The target is isoform 4 of myoferlin.

Target sequence: MLRVIVESASNIPKTKFGKPDPIVSVIFKDEKKKTKKVDNELNPVWNEILEFDLRGIPLDFSSSLGIIVKDFETIGQNKLIGTATVALKDLTGDQSRSLPYKLISLLNEKGQDTGATIDLVIGYDPPSAPHPNDLSGPSVPGMGGKLTLLKAQPPPGGGC

Starting binder sequence: QEEEEEEDEEKERFLLMLMRMYRMLISMMMSSGGGSRKAIAILMIPYIQLIDAYEELREKRKKQ

Backbone model:
């Protein structure tokens, strides 16, 4: 499970027509989920949880999120405010982790810093190693163990 | 009718292929160590547009 808490953004630029109605889309592996909009706000607060099913595939070094902030438009298409990409490599591993990602700069369609930032909290619950019927369940070395597995962190296998 | 449904299926597969290509490009730029944040942001635009087109096509196909 990959959990993205979209907390807030700051310093979203004004539009020609006033304050935007910011909405956030989060993209993981071509899947998009979005928040509700916040009306007329340059410093919106969403505090929304967006969850992505990993379908048994763990994060790897190349895993990333796409972040898109748009101004909601009643007529026509939503107008882009800014984008970001967030590397997820610090979440990788065999343990559940949750990390804050604060003051992430939003870039416009020309790749220029908008001056806006976004705050996220990203949680990762690794898929269970293919569990019991996937042939790794029968060997349970901790079954009779006590405290000998104090941090059973096999050396990270740099190869494989 | 049936021809339009087959065209929409092919278009959906084509959009998925393009989306995956852009995702891979963005991932490679993020991994290459001094990768330009500006270049990545520029590539995000067509990637987002492809995702939106894919979603619209999927909604159209659900109504067929």
């Amino acid at each position: 499970m990959l959990r993205v808490i979209v907390e807030s953004a700051s310093n979203i630029p004004k539009t020609k027509f006033g304050k935007p109605d910011p909405i956030v889309s989060v993209i993981f592996k071509d899947e998009k989920k979005k928040t509700k909009k916040v009306d007329n706000e340059l410093n919106p607060v969403w505090n929304e949880i967006l969850e992505f099913d990993l379908r048994g595939i763990p994060l790897d070094f190349s895993s990333s999120l796409g972040i898109i902030v748009k101004d909601f438009e009643t007529i026509g298409q939503n107008k882009l405010i800014g984008t970001a990409t967030v590397a997820l490599k610090d979440l990788t591993g065999d343990q559940s982790r949750s990390l804050p990602y604060k003051l992430i700069s939003l870039l416009n369609e020309k790749g220029q810093d908008t001056g806006a930032t976004i705050d996220l909290v990203i949680g990762y619950d690794p898929p269970s190693a293919p569990h019991p019927n996937d042939l790794s369940g029968p060997s349970v070395p901790g079954m009779g163990g006590k405290l000998t597995l104090l941090k059973a962190q096999p050396p990270p296998g740099g190869g494989c | 009718q049936e021809e339009e449904e087959e065209e929409d299926e092919e278009k959906e597969r084509f959009l998925l292929m393009l989306m995956r290509m852009y995702r891979m490009l963005i991932s490679m730029m993020m991994s290459s160590g001094g990768g330009s944040r500006k270049a990545i942001a520029i590539l995000m635009i067509p990637y987002i547009q492809l995702i939106d087109a894919y979603e619209e096509l999927r909604e159209k196909r659900k109504k067929q």

All structures and outcomes here are computed predictions, and no affinity has been measured.

With the starting binder as the template, what does Ile48→Leu/Glu55→Gln do?

Result: The mutant comes out far behind in the prediction, with no reliable placement on the target. In the template, Ile48 packs against target Ile68, and Glu55 forms a salt bridge with target Lys32. Either the altered shape or the lost charge could be responsible.

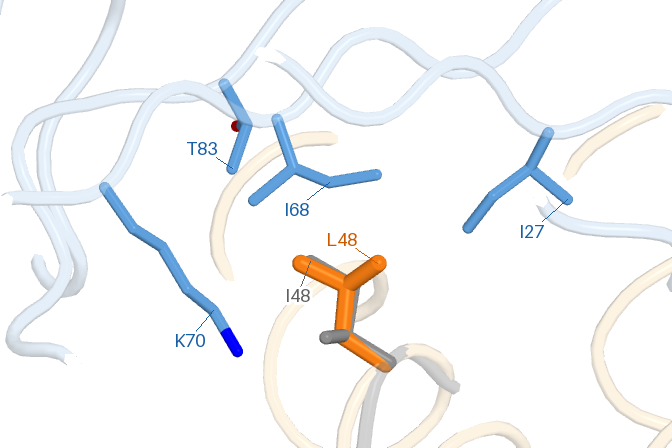
Ile48→Leu overlaid on the template's pose, with the old side chain gray, the new one orange, and target Ile27, Ile68, Lys70 and Thr83 blue. Each close-up shows one of several predicted models, with close polar atoms joined by dashes; the text counts only contacts that most of the models share.

How does the binder fare with Met19→Ile/Arg37→Ser/Ile51→Val?

Result: It falls far behind, and its position is uncertain. Met19 normally meets target Asp30, Arg37 meets target Leu107, and Ile51 covers target Ile27 and Lys32. Each replacement is shorter and may fail to reach, though none is tested alone.

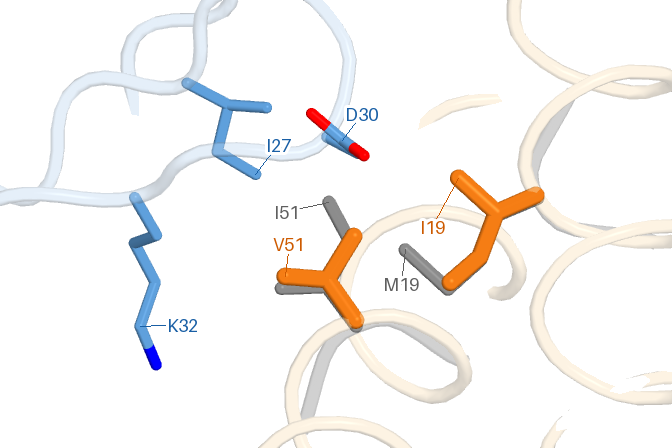
Ile51→Val and Met19→Ile with target Ile27, Asp30 and Lys32.

What comes of Met19→Phe/Ile42→Met/Tyr47→Arg?

Result: The prediction puts this mutant behind. Tyr47 packs on target Ile27 and hydrogen-bonds to Asp30, including its backbone; arginine instead bonds to the backbone of target Lys29. Phe19 adds contact with target Ile27, binder Arg20 pairs with target Asp30, and Met42 stays on target Lys110. These gains apparently cannot offset the lost tyrosine and reduced packing elsewhere.

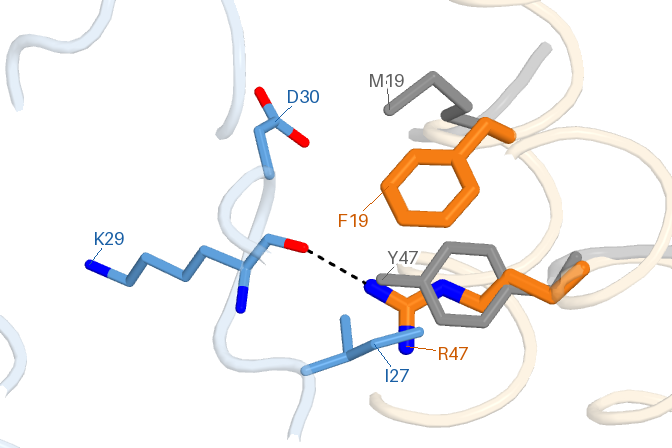
Tyr47→Arg and Met19→Phe with target Ile27, Lys29 and Asp30.

What about Arg20→Ser/Ser27→Glu?

Result: This mutant comes out ahead and becomes the template. Position 20 only grazes target Asp30 before and after, while Glu27 gives up serine's hydrogen bond to the backbone of target Ser62. Elsewhere, binder Ser31 now packs on Ser62, and binder Tyr47 and Ile51 on Asp30. The benefit may be indirect, since the edited residues' own contacts do not explain it.

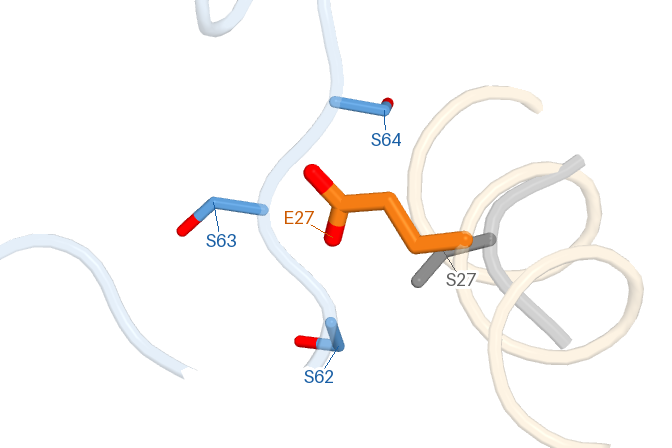
Ser27→Glu with target Ser62, Ser63 and Ser64.

How does Glu27→Ile/Ala41→Gln compare?

Result: It lands far behind, without a dependable pose. Glu27 only brushes the target's Ser62 region, whereas Ala41 sits against target Leu107. A long, polar glutamine may fit poorly beside that leucine, though the other edit could contribute.

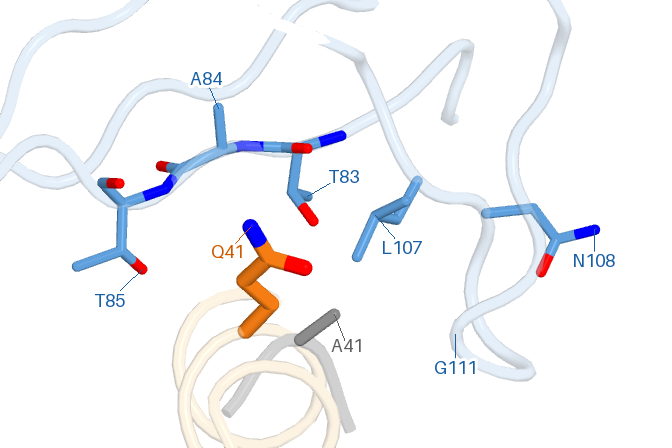
Ala41→Gln with target Thr85, Leu107, Asn108 and Gly111.

What happens with Arg37→Tyr/Met44→Glu/Ile51→Trp?

Result: The mutant trails by a wide margin, and no convincing complex forms. Arg37 has little contact to lose in this template, but Met44 lies over target Gly66 and Ile51 against target Ile27 and Asp30. Burying a charge on the strand or crowding it with tryptophan could each be costly.

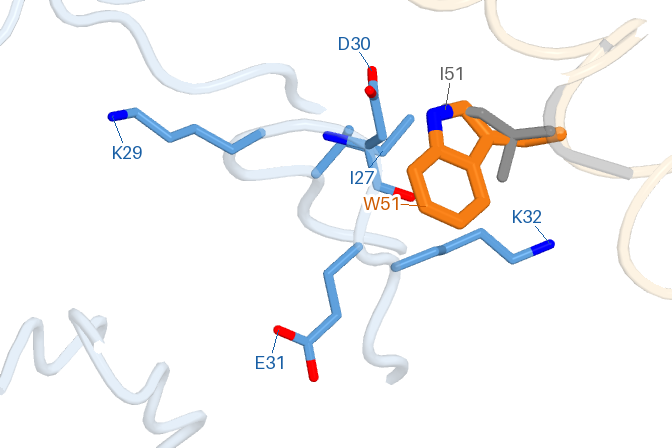
Ile51→Trp overlaid on the template's pose, with target Ile27, Asp30 and Lys32.

Where does Lys38→Glu/Ile42→Gln/Tyr47→Glu leave the design?

Result: Far behind in the prediction. Glu38 still meets target Gly111, but Gln42 loosens from target Lys110. Glu47 loses tyrosine's hydrogen bonds and most of its packing, and binder Arg23 loses its salt bridge to target Asp30. Placing an acid near that aspartate is a plausible cause.

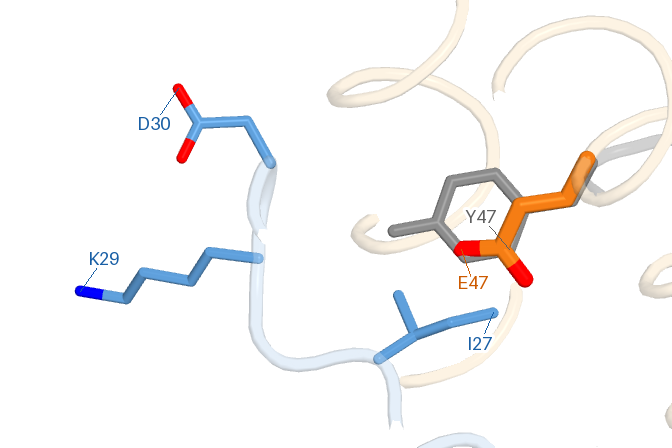
Tyr47→Glu with target Ile27, Lys29 and Asp30.

What is the effect of Ser31→Leu/Ala41→Val/Ile48→Glu?

Result: The mutant moves ahead, and all three edits enter the template. Leu31 adds target Phe61 to its Ser62 contact, and Val41 reaches target Glu109 as well as Leu107. Glu48 keeps the packing on target Ile68, extends it to Ile27 and Lys32, and forms salt bridges with Lys32 and Lys70, while binder Glu55 loses its bridge.

Glutamate seems well suited here, with its carbon stem on the isoleucines and its charge between the lysines. The credit nevertheless belongs to the combination.

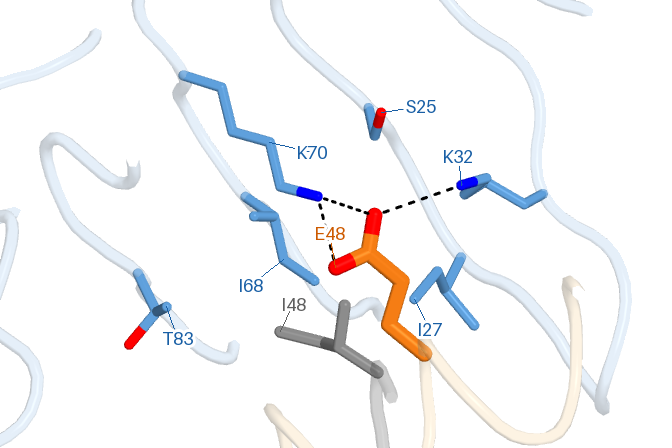
Ile48→Glu with target Ile27, Lys32, Ile68 and Lys70.

How does Met19→Asp/Lys38→Glu turn out?

Result: It drops far behind and cannot be placed with confidence. Met19 packs against target Asp30, which an aspartate would probably repel. Lys38 rests on target Lys110, and reversing its charge close to target Glu109 may also hurt.

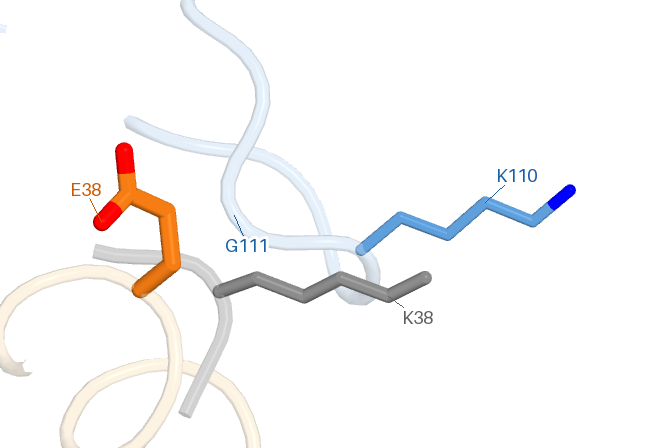
Lys38→Glu with target Lys110 and Gly111.

What follows from Arg37→Ala/Ile51→Pro?

Result: The prediction leaves this mutant far behind, with its pose unresolved. Alanine removes the long side chain that meets target Leu107. The likelier problem is proline within the second helix, where it could disturb the backbone as well as Ile51's packing on target Ile27 and Asp30.

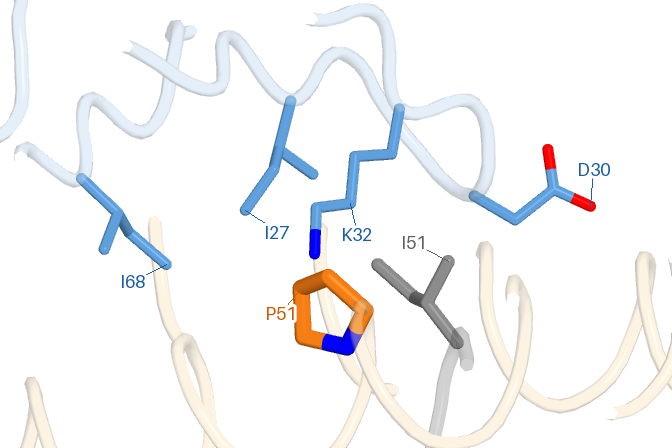
Ile51→Pro with target Ile27, Asp30, Lys32 and Ile68.

What does Leu31→Glu/Arg37→Lys/Ile51→Val/Asp52→Asn do?

Result: It comes out behind. Lys37 preserves the contact with target Leu107, but binder Glu31 leaves target Phe61, and Val51 only skims target Ile27 and Asp30. Asn52 turns a salt bridge with target Lys32 into a hydrogen bond, and binder Arg23 loses its bridge to Asp30. Several modest losses probably add up.

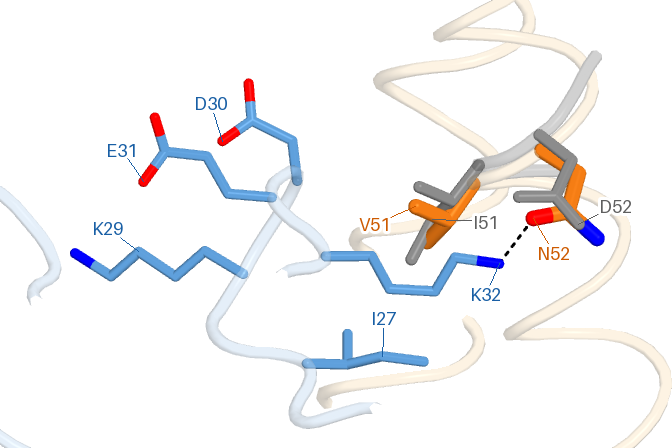
Ile51→Val and Asp52→Asn with target Ile27, Asp30 and Lys32.

How does the design respond to Met30→Leu/Arg37→Pro/Met44→Leu?

Result: It stays about level, so the template is unchanged. Met30 spans target Ser64, Thr85, Val86 and Ala87, of which leucine keeps only Thr85, and Pro37 hardly reaches target Leu107. Leu44 retains target Gly66 and Ile68 and adds Thr83, so gains and losses may cancel.

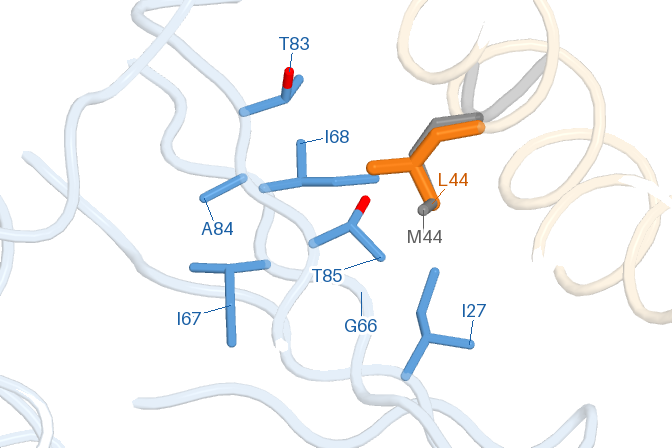
Met44→Leu with target Gly66, Ile68, Thr83 and Thr85.

What about Glu27→Leu/Leu31→Trp/Arg37→Gln/Lys38→Glu?

Result: This mutant slips behind. Trp31 extends beyond target Phe61 and Ser62 to Ala87 and Lys89, while the other edited positions keep similar contacts. The binder shifts, however, parting its Arg23 from target Lys29 and its Met30 from target Val86. The bulky ring may be responsible, although every mutant tried with Glu38 also trails.

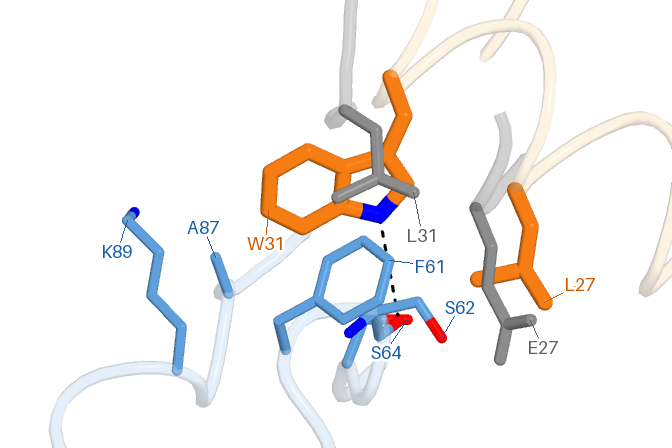
Leu31→Trp and Glu27→Leu with target Phe61, Ser62, Ala87 and Lys89.

What happens with Ile26→Val/Tyr47→Phe/Glu48→Lys/Asp52→Ile?

Result: It finishes far behind, with no trustworthy pose. Ile26 has only a glancing contact with target Thr85, but Phe47 lacks the hydroxyl for bonding to target Asp30. Lys48 puts a positive charge by target Lys32 and Lys70, and Ile52 cannot pair with Lys32. Together these edits probably dismantle the polar core of the interface.

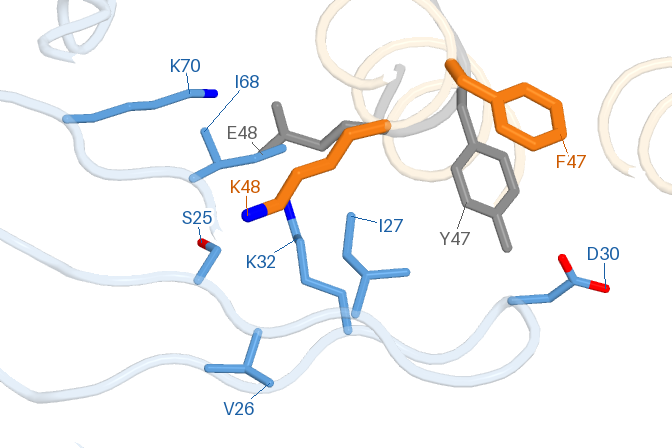
Glu48→Lys and Tyr47→Phe overlaid on the template's pose, with target Ile27, Asp30, Lys32 and Lys70.

How does Gln1→Asn/Met30→Leu/Arg37→Pro compare?

Result: The prediction is essentially a tie, and the template stays. Position 1 has no lasting target contact either way. Leu30 again keeps only target Thr85, and Pro37 brushes target Leu107 and Gly111. These reductions appear tolerable even without Leu44, and proline may be accepted because position 37 lies near the start of its helix.

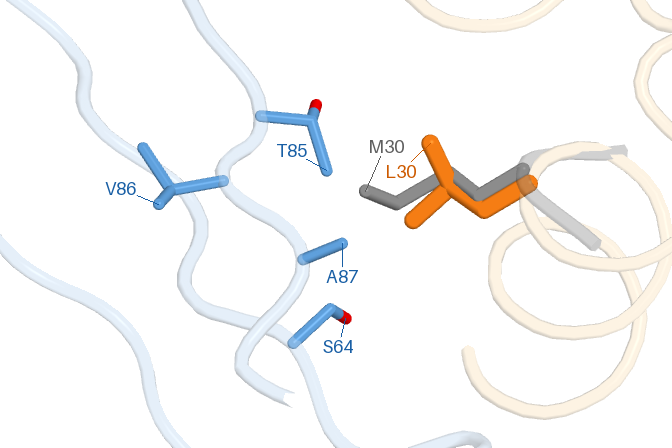
Met30→Leu with target Ser64, Thr85, Val86 and Ala87.

What comes of Met44→Leu/Tyr47→Asp/Asp52→Glu?

Result: The mutant ends up far behind, and its placement is unreliable. Leu44 has already been tolerated over target Gly66 and Ile68, and Glu52 retains the charge that pairs with target Lys32. Suspicion therefore falls on Asp47, which removes the ring from target Ile27 and brings a like charge toward target Asp30.

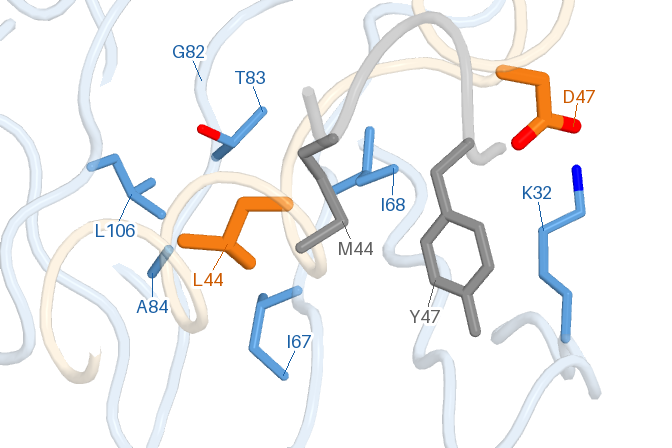
Tyr47→Asp and Met44→Leu overlaid on the template's pose, with target Lys32, Ile68 and Thr83.

What is the effect of Lys11→Arg/Arg37→Pro/Ile42→Gln/Met44→Leu?

Result: This mutant comes out ahead and becomes the template. Arg11 makes no steady contact, Pro37 loosens from target Leu107, and Gln42 just grazes target Glu109. Leu44 again adds target Thr83 to Gly66 and Ile68, this time with binder Met30 retained. Better filling of this patch is a reasonable explanation, but no edit is isolated.

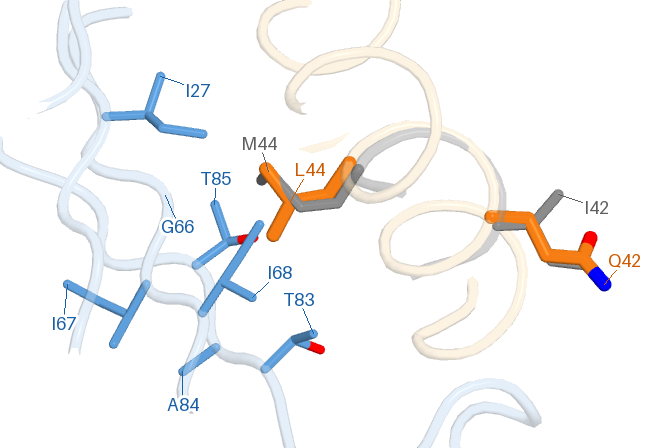
Met44→Leu and Ile42→Gln with target Gly66, Ile68, Thr83 and Thr85.

That mutant is the best overall, far ahead of the start in the prediction and with a confidently modelled interface. It carries Lys11→Arg/Arg20→Ser/Ser27→Glu/Ser31→Leu/Arg37→Pro/Ala41→Val/Ile42→Gln/Met44→Leu/Ile48→Glu.

Final binder sequence: QEEEEEEDEERERFLLMLMSMYRMLIEMMMLSGGGSPKAIVQLLIPYEQLIDAYEELREKRKKQ

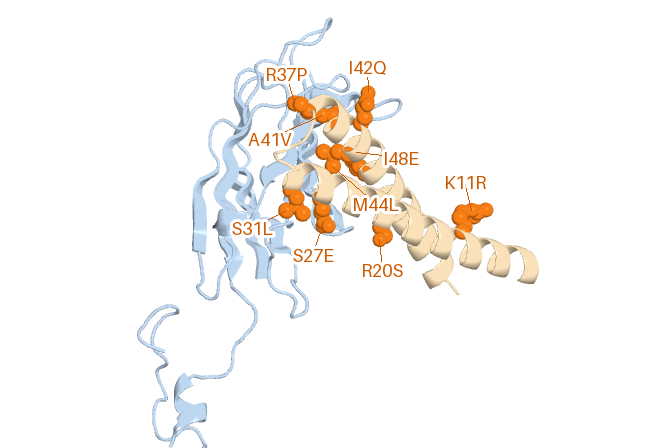
The final complex, with the target pale blue, the binder pale orange, and side chains that differ from the start as orange spheres.

What does this target want from a binder?

The predictions favor a second helix that combines hydrophobic packing with well-placed acids. Binder Tyr47 supplies a ring for target Ile27 and hydrogen bonds for Asp30, with Ile51 packing alongside. Binder Glu48 pairs with target Lys32 and Lys70, and Asp52 with Lys32. Modest aliphatic side chains suit binder positions 44 and 41, over target Ile68 and Leu107 respectively.

On the first helix, the favored design has Met19 and positively charged Arg23 at target Asp30, and Leu31 at target Phe61. Binder position 30 accepts methionine or leucine against target Thr85, and position 37 can spare its long side chain.

The predictions argue against replacing Tyr47 or Ile51, putting acids at binder positions 19, 38 or 44, using glutamate or tryptophan at 31, or removing the negative charges at 48 and 52. Because every mutant combines edits, these preferences remain inferences.